# Variants of a minibinder against a putative antidote protein

Our target was a putative addiction module antidote protein from Chloroflexota, or possibly one domain of it. The site comprised its N-terminal stretch and neighboring helices, faced by the second and fourth helices of a 67-residue minibinder.

The target sequence: MELKKFDVIDFLDSDEALVEYLNAALAENDPKYFAKALGNVARAKGMSSVSEVSGVGRQSLYRALSEEGNPRIDTLFKILEALNVRLAVTASG

The starting binder: GDEEVLRRVPGEQRPFGRMVVERMKEERGVDLDLSEAEALAKVEEIRPLVSEKMYEAMVDLVRFAHQ

Backbone model:
Amino acid sequence: MELKKFDVIDFLDSDEALVEYLNAALAENDPKYFAKALGNVARAKGMSSVSEVSGVGRQSLYRALSEEGNPRIDTLFKILEALNVRLAVTASG
Amino acid sequence: GDEEVLRRVPGEQRPFGRMVVERMKEERGVDLDLSEAEALAKVEEIRPLVSEKMYEAMVDLVRFAHQ
């Protein structure tokens, strides 16, 4: 049985869901998964709104949050703040 | 277990699959080590607590795990 392809944006309907999804992406321990996940969250919130609040231009936002994106840490923090989330560090086992 | 199953999930869907697994655990302690029948029974108990799409995702993931 093949796993059904779901549009994750349909599931990002609360702040709790956004946090759960971002933490799930962080658990993959691969920056491209996290960048892509932030992109999905930003689209769920509205790319224009995220761009305006973060101060990151729309084109820069699209590039930073693509699979190929590698945003600077300061850009990343601006995006996280616009999404009303912050990173926390836990020990890796 | 969960990680073995999640490794089989196509890469672009893996963070989503992980979110679904964590939600099943949070709601009723459902994990992918349960038998398919037991997991599906518990997912039915979760159904009124989540959206219909999330319920469908849980069912699909449980069945995916047991093939």

All structures and binding effects here were predicted by computer, and none was measured at the bench.

Variant 1. We began with three binder edits: glutamine 13 to lysine, arginine 18 to isoleucine and glutamate 26 to arginine. Gln13 had hydrogen-bonded to the backbone of target Lys4, Arg18 had formed a salt bridge with target Glu28, and Glu26 had sat near target Glu16 and Glu20. With these edits in place, predicted binding was far weaker than for the start. No reliable binding position emerged, so losing the salt bridge was only one possible cause.

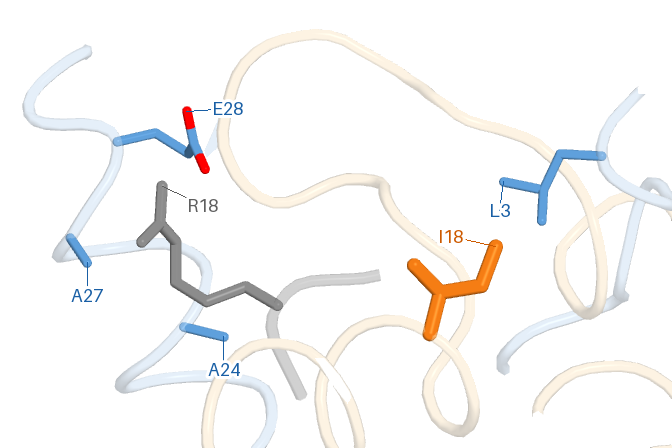
Arginine 18 to isoleucine, overlaid on the earlier pose near target Ala24, Ala27 and Glu28, with the old side chain gray, the new one orange and target residues blue. These views use one predicted model apiece and draw its polar contacts as dashes; only those that persist from model to model count as bonds in the text.

Variant 2. Next came glycine 17 to leucine in the binder's second helix, where glycine had made no lasting target contact. Predicted affinity increased over the start, making this the best design so far. Leu17 only grazed target Leu3, so some benefit may have come from leucine's greater tendency to form a helix.

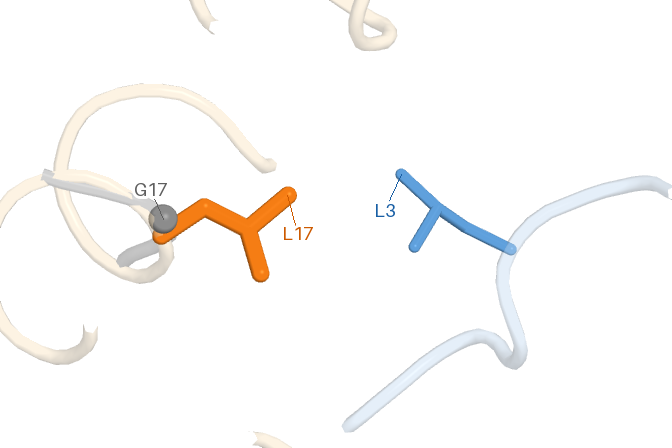
Glycine 17 to leucine, beside target Leu3.

Variant 3. The edits were arginine 18 to histidine and methionine 19 to arginine. Arg18 had touched target Ala24, Ala27 and Glu28, while Met19 had lain against target Glu20 and Tyr21. Relative to the best design so far, the pair weakened the modelled association. The binder shifted, leaving His18 without a steady partner, while Arg19 formed salt bridges with target Glu16 and Glu20. These apparently did not repay the lost contacts.

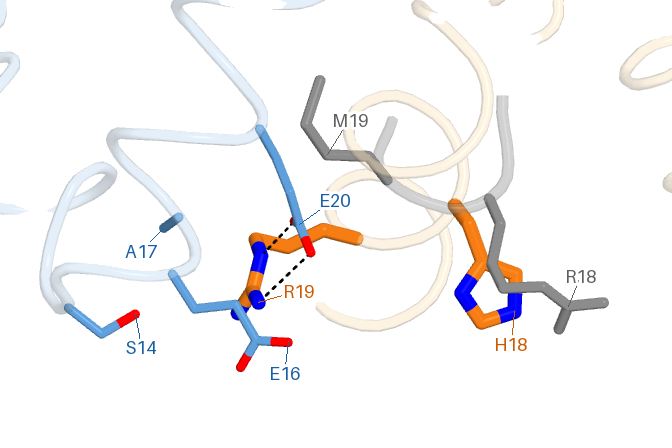
Methionine 19 to arginine and arginine 18 to histidine near target Glu16, Ala17 and Glu20, with the old binder overlaid on the new pose.

Variant 4. This changed glutamate 12 to histidine and phenylalanine 16 to valine. Glu12 had paired with target Lys5, and Phe16 had nestled against target Phe6, Val8 and Phe11. The best design so far was predicted to remain the better binder by a wide margin. The variant could not be placed with confidence; perhaps valine was too small for that hydrophobic patch, though neither edit was tested alone.

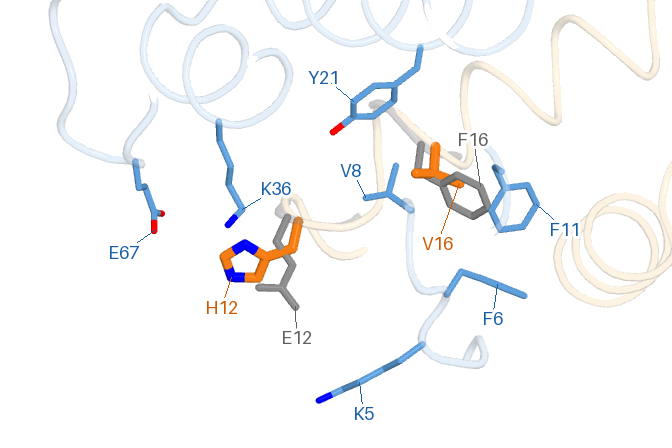
Phenylalanine 16 to valine and glutamate 12 to histidine, with target Lys5, Phe6, Val8 and Phe11.

Variant 5. Here we had arginine 23 to glycine and phenylalanine 64 to alanine. Arg23 had brushed target Glu20, and Phe64 had rested on target Leu3. Bearing these edits, the binder was expected to bind much less strongly. Its placement was uncertain, but glycine could have loosened the second helix, and alanine could have left Leu3 uncovered.

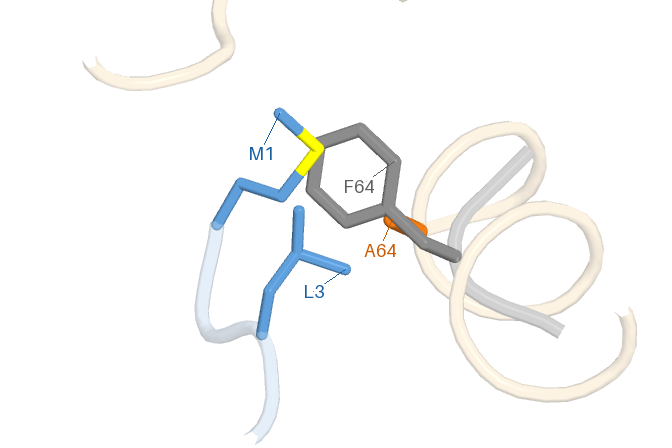
Phenylalanine 64 to alanine, near target Met1 and Leu3.

Variant 6. A single edit, phenylalanine 64 to isoleucine, replaced the fourth-helix ring that lay on target Leu3. It seemed to leave computed affinity lower. Ile64 still touched Leu3, as did binder Pro10, but binder Asp60 lost its hydrogen bond to the backbone of target Lys4. A flat ring may have seated this end better than a smaller, branched chain.

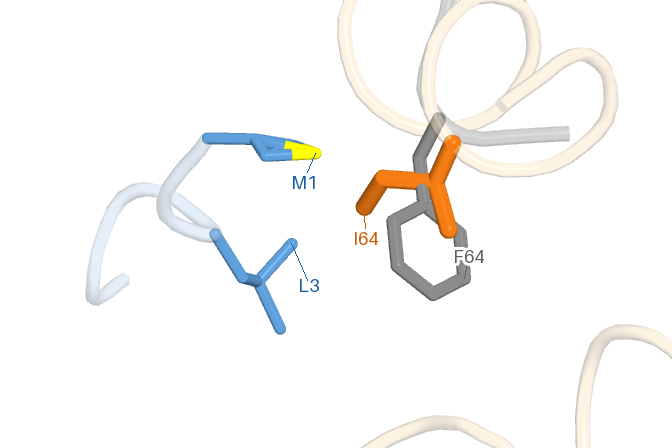
Phenylalanine 64 to isoleucine, near target Met1 and Leu3.

Variant 7. This combined proline 10 to methionine, glycine 11 to tyrosine and phenylalanine 16 to lysine. Pro10 had skimmed target Leu3, the Gly11 backbone had hydrogen-bonded to target Tyr33, and Phe16 had met target Phe6, Val8 and Phe11. With all three in place, predicted binding was far weaker than for the best design so far. No dependable complex emerged. A charge in the hydrophobic patch was a plausible cause, as was a reshaped binder loop.

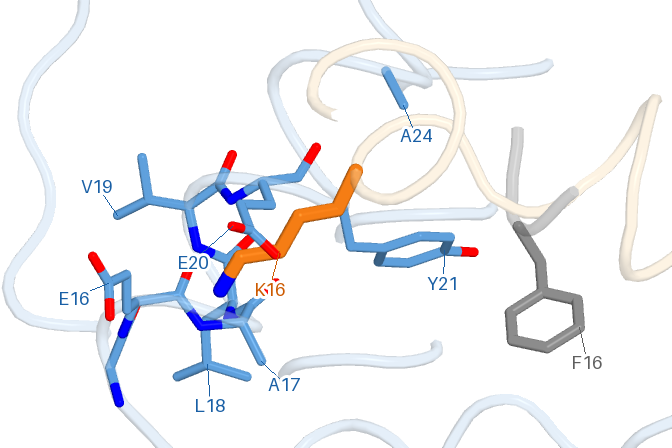
Phenylalanine 16 to lysine, overlaid on the earlier pose, with target Ala17, Glu20, Tyr21 and Ala24.

Variant 8. The edits were leucine 17 to tyrosine, glutamate 26 to arginine and aspartate 33 to serine. Leu17 had grazed target Leu3, Glu26 had faced the like charge of target Glu20, and Asp33 had lacked a steady target partner. Predicted affinity increased over the best design so far, and all three were carried forward. Tyr17 lay against target Leu3 and Phe6 and hydrogen-bonded to the Lys4 backbone, while Arg26 formed a salt bridge with Glu20; Ser33 stayed uninvolved. Fuller packing and the switch from repulsion to attraction could both have helped. Arg26 had also appeared in variant 1, suggesting that its companions caused that loss.

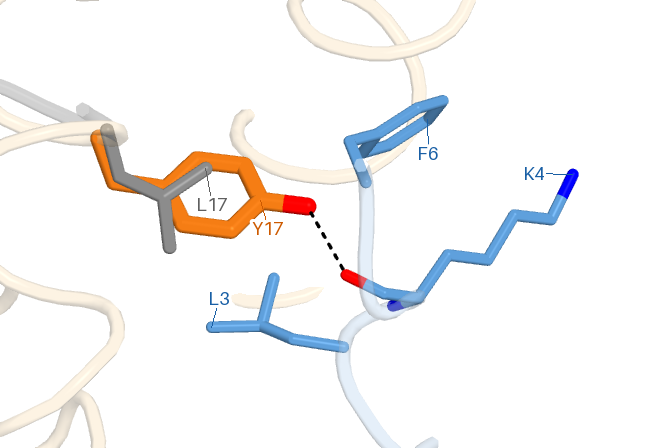
Leucine 17 to tyrosine, with target Leu3, Lys4 and Phe6.

Variant 9. Next came arginine 14 to tyrosine, arginine 63 to isoleucine and phenylalanine 64 to leucine. Arg14 had formed a salt bridge with target Glu28, while Arg63 and Phe64 had touched target Met1 and Leu3, respectively. Relative to the best design so far, these edits greatly weakened the predicted association. Without a trustworthy arrangement of the two proteins, the contacts could not explain why.

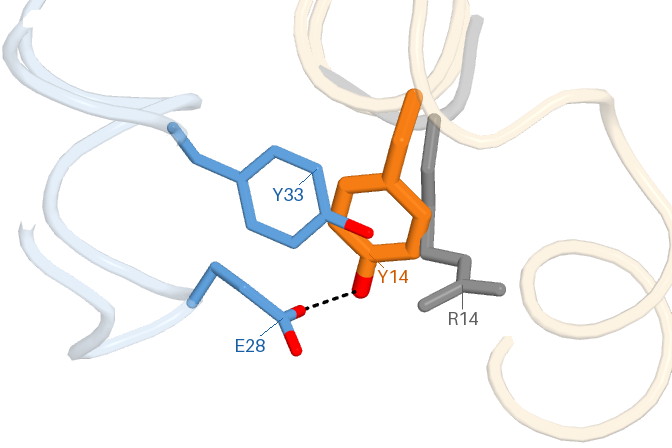
Arginine 14 to tyrosine, near target Glu28 and Tyr33.

Variant 10. This changed arginine 14 to lysine, methionine 19 to phenylalanine and arginine 23 to lysine. The arginines had paired with target Glu28 and Glu20, respectively, and Met19 had touched target Glu20 and Tyr21. The best design so far was outperformed in the prediction, and this variant replaced it. Phe19 kept methionine's partners and reached target Ala17, Lys14 lay against target Glu28 and Tyr33, and Lys23 just brushed Glu20. Two salt bridges had gone, so improved packing was a likelier explanation, though no edit was isolated.

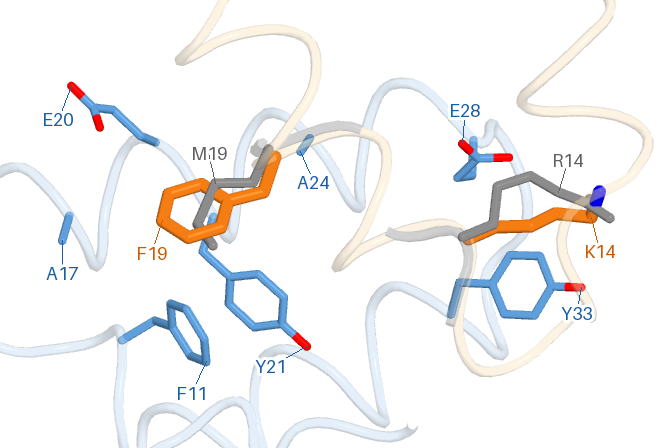
Methionine 19 to phenylalanine and arginine 14 to lysine, with target Ala17, Glu20, Tyr21, Glu28 and Tyr33.

Variant 11. Here we had glutamate 12 to phenylalanine and aspartate 60 to leucine. Glu12, in a binder loop, had only skimmed target Tyr33, Lys36 and Glu67; Asp60 had touched target Leu3 and hydrogen-bonded to the Lys4 backbone. Bearing both edits, the binder was predicted to bind more strongly, and both were kept. Phe12 settled against target Lys32, Tyr33, Lys36 and Glu67, and Leu60 against target Met1 and Phe6. Target Lys4 lost its backbone hydrogen bonds with binder positions 13 and 60 but gained a salt bridge with binder Glu56. The added nonpolar contact probably helped outweigh those losses, since even lysines offer a ring long carbon chains to lean on.

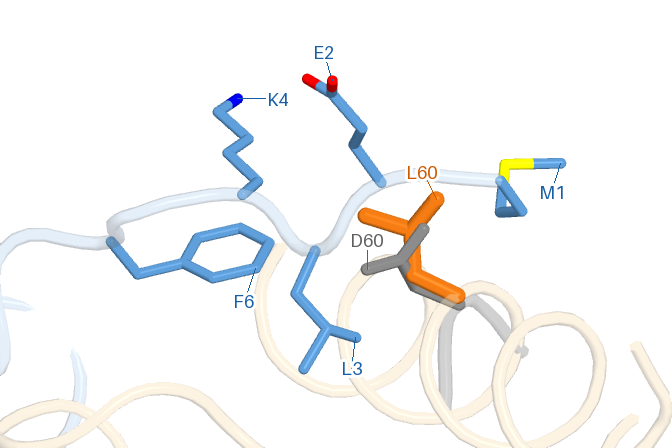
Aspartate 60 to leucine, with target Met1, Leu3, Lys4 and Phe6.

Variant 12. This combined arginine 18 to tyrosine, glutamate 56 to phenylalanine and alanine 57 to tyrosine. Arg18 and Glu56 had formed salt bridges with target Glu28 and Lys4, respectively, and Ala57 had sat against target Phe6. The edits appeared to leave predicted affinity far lower. No convincing binding position was found; lost charge pairs or crowding by three large rings might have been responsible.

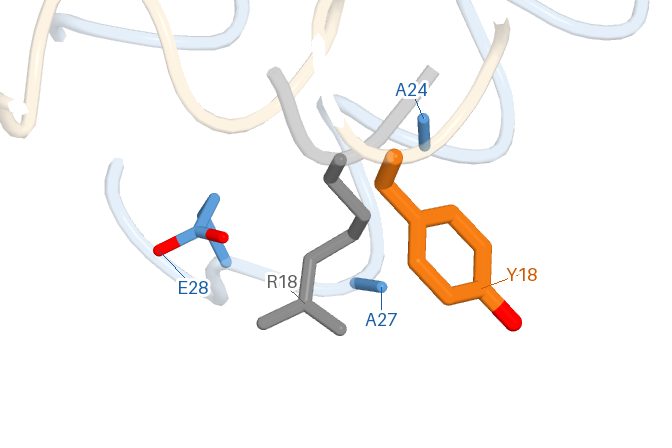
Arginine 18 to tyrosine, near target Ala24, Ala27 and Glu28.

Variant 13. The edits were phenylalanine 12 to leucine, lysine 14 to aspartate and phenylalanine 19 to alanine. Phe12 had covered the patch around target Tyr33, Lys14 had touched target Glu28 and Tyr33, and Phe19 had met target Glu20 and Tyr21. With these in place, modelled binding was far weaker than for the best design so far. The complex was too uncertain to read, but smaller side chains and a negative charge near Glu28 were both plausible costs.

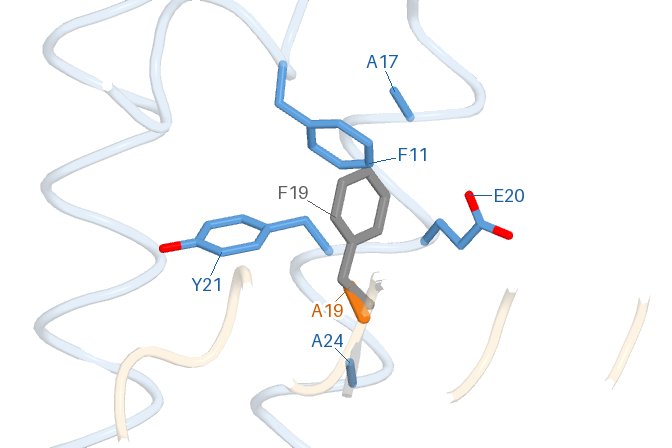
Phenylalanine 19 to alanine, with target Phe11, Ala17, Glu20 and Tyr21.

Variant 14. Next came tyrosine 17 to phenylalanine, phenylalanine 19 to methionine and leucine 60 to aspartate. On the target, Tyr17 had engaged Leu3, Lys4 and Phe6, Phe19 had touched Glu20 and Tyr21, and Leu60 had covered Met1 and Phe6. Computed affinity decreased against the best design so far. Phe17 kept its packing but, lacking a hydroxyl, lost the hydrogen bond to the Lys4 backbone. Met19 retained both partners, and Asp60 regained its own bond to Lys4 while leaving Met1. The missing hydroxyl and reduced nonpolar surface may have shared the blame.

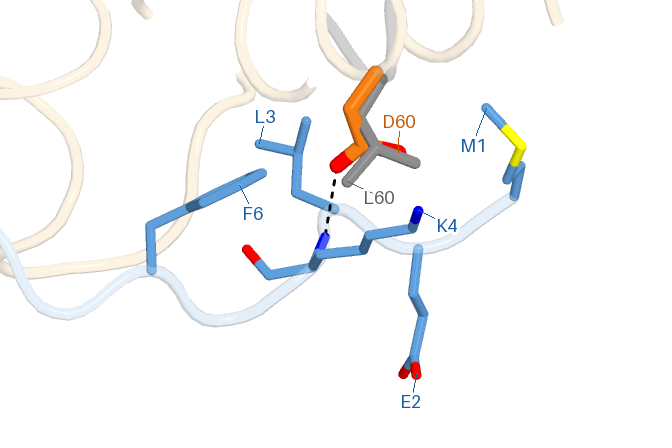
Leucine 60 to aspartate, with target Met1, Leu3, Lys4 and Phe6.

Variant 15. This changed arginine 18 to leucine and phenylalanine 19 to tyrosine. Arg18 had reached across target Ala24 and Ala27 to Glu28, and Phe19 had rested on target Glu20 and Tyr21. Relative to the best design so far, the pair sharply weakened the predicted association. Tyr19 kept the same partners, and Leu18 touched Ala24 and Glu28 without a salt bridge. Binder Gly11 also lost its hydrogen bond to target Tyr33, although other contacts formed elsewhere. The missing charge, the added hydroxyl or both could have been the cause.

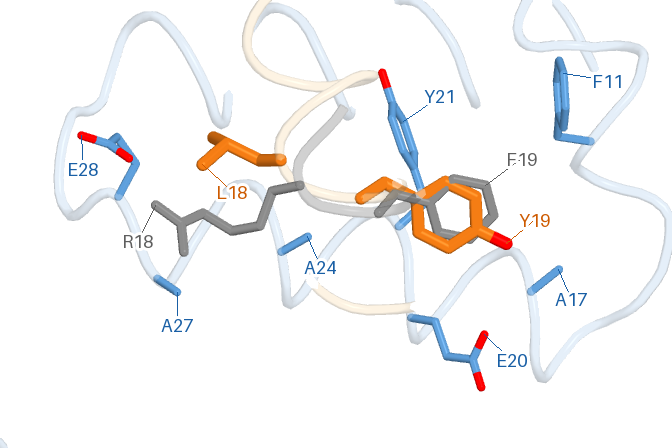
Phenylalanine 19 to tyrosine and arginine 18 to leucine, with target Glu20, Tyr21, Ala24 and Glu28.

Variant 16. A single edit, phenylalanine 19 to arginine, replaced the ring lying on target Glu20 and Tyr21. The best design so far was predicted to remain much the better binder. Arg19 kept those neighbors, formed a salt bridge with Glu20 and hydrogen-bonded to the backbone of target Phe11. However, binder Gly11 lost its bond to target Tyr33, and binder Arg26 no longer lay against Glu20. Confining a charge here probably cost more than the new bonds returned, consistent with variant 3.

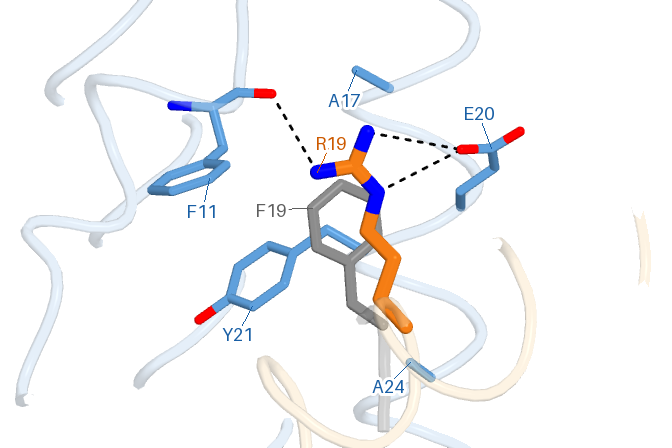
Phenylalanine 19 to arginine, with target Phe11, Ala17, Glu20 and Tyr21.

The best design overall was variant 11, predicted to bind far better than the start, with a confidently modelled interface. It differed from the start by Phe12, Lys14, Tyr17, Phe19, Lys23, Arg26, Ser33 and Leu60.

Its sequence: GDEEVLRRVPGFQKPFYRFVVEKMKRERGVDLSLSEAEALAKVEEIRPLVSEKMYEAMVLLVRFAHQ

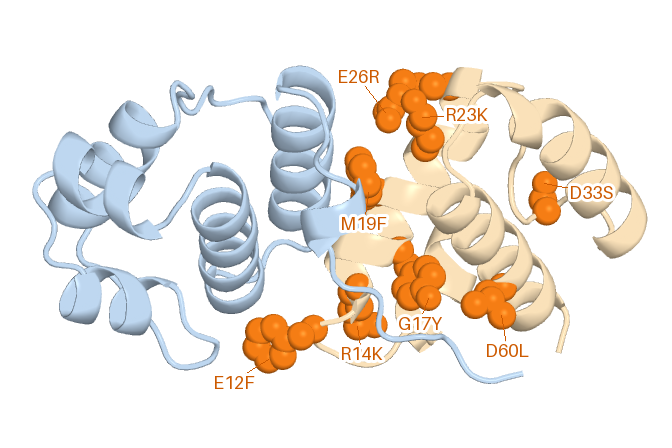
The whole final complex, with the target pale blue, the binder pale orange and side chains that differ from the start as orange spheres.

So what did this target want? The predictions favored aromatic side chains on the binder: Phe16 against target Phe6, Val8 and Phe11, Phe19 against target Glu20 and Tyr21, and Phe12 beside target Tyr33. Along the target's N-terminal stretch, they favored nonpolar cover from binder Leu60 and Phe64, with Tyr17 supplying both packing and a hydrogen bond to the backbone. They also favored positive charges at binder positions 18 and 26, facing target Glu28 and Glu20.

The clearest things to avoid, each tested alone, were arginine at binder position 19 and isoleucine at 64. Every variant that replaced binder Phe16 or Arg18 also lost predicted affinity, though always alongside other edits. On the whole, the predictions favored preserving close nonpolar packing over trading it for an extra salt bridge.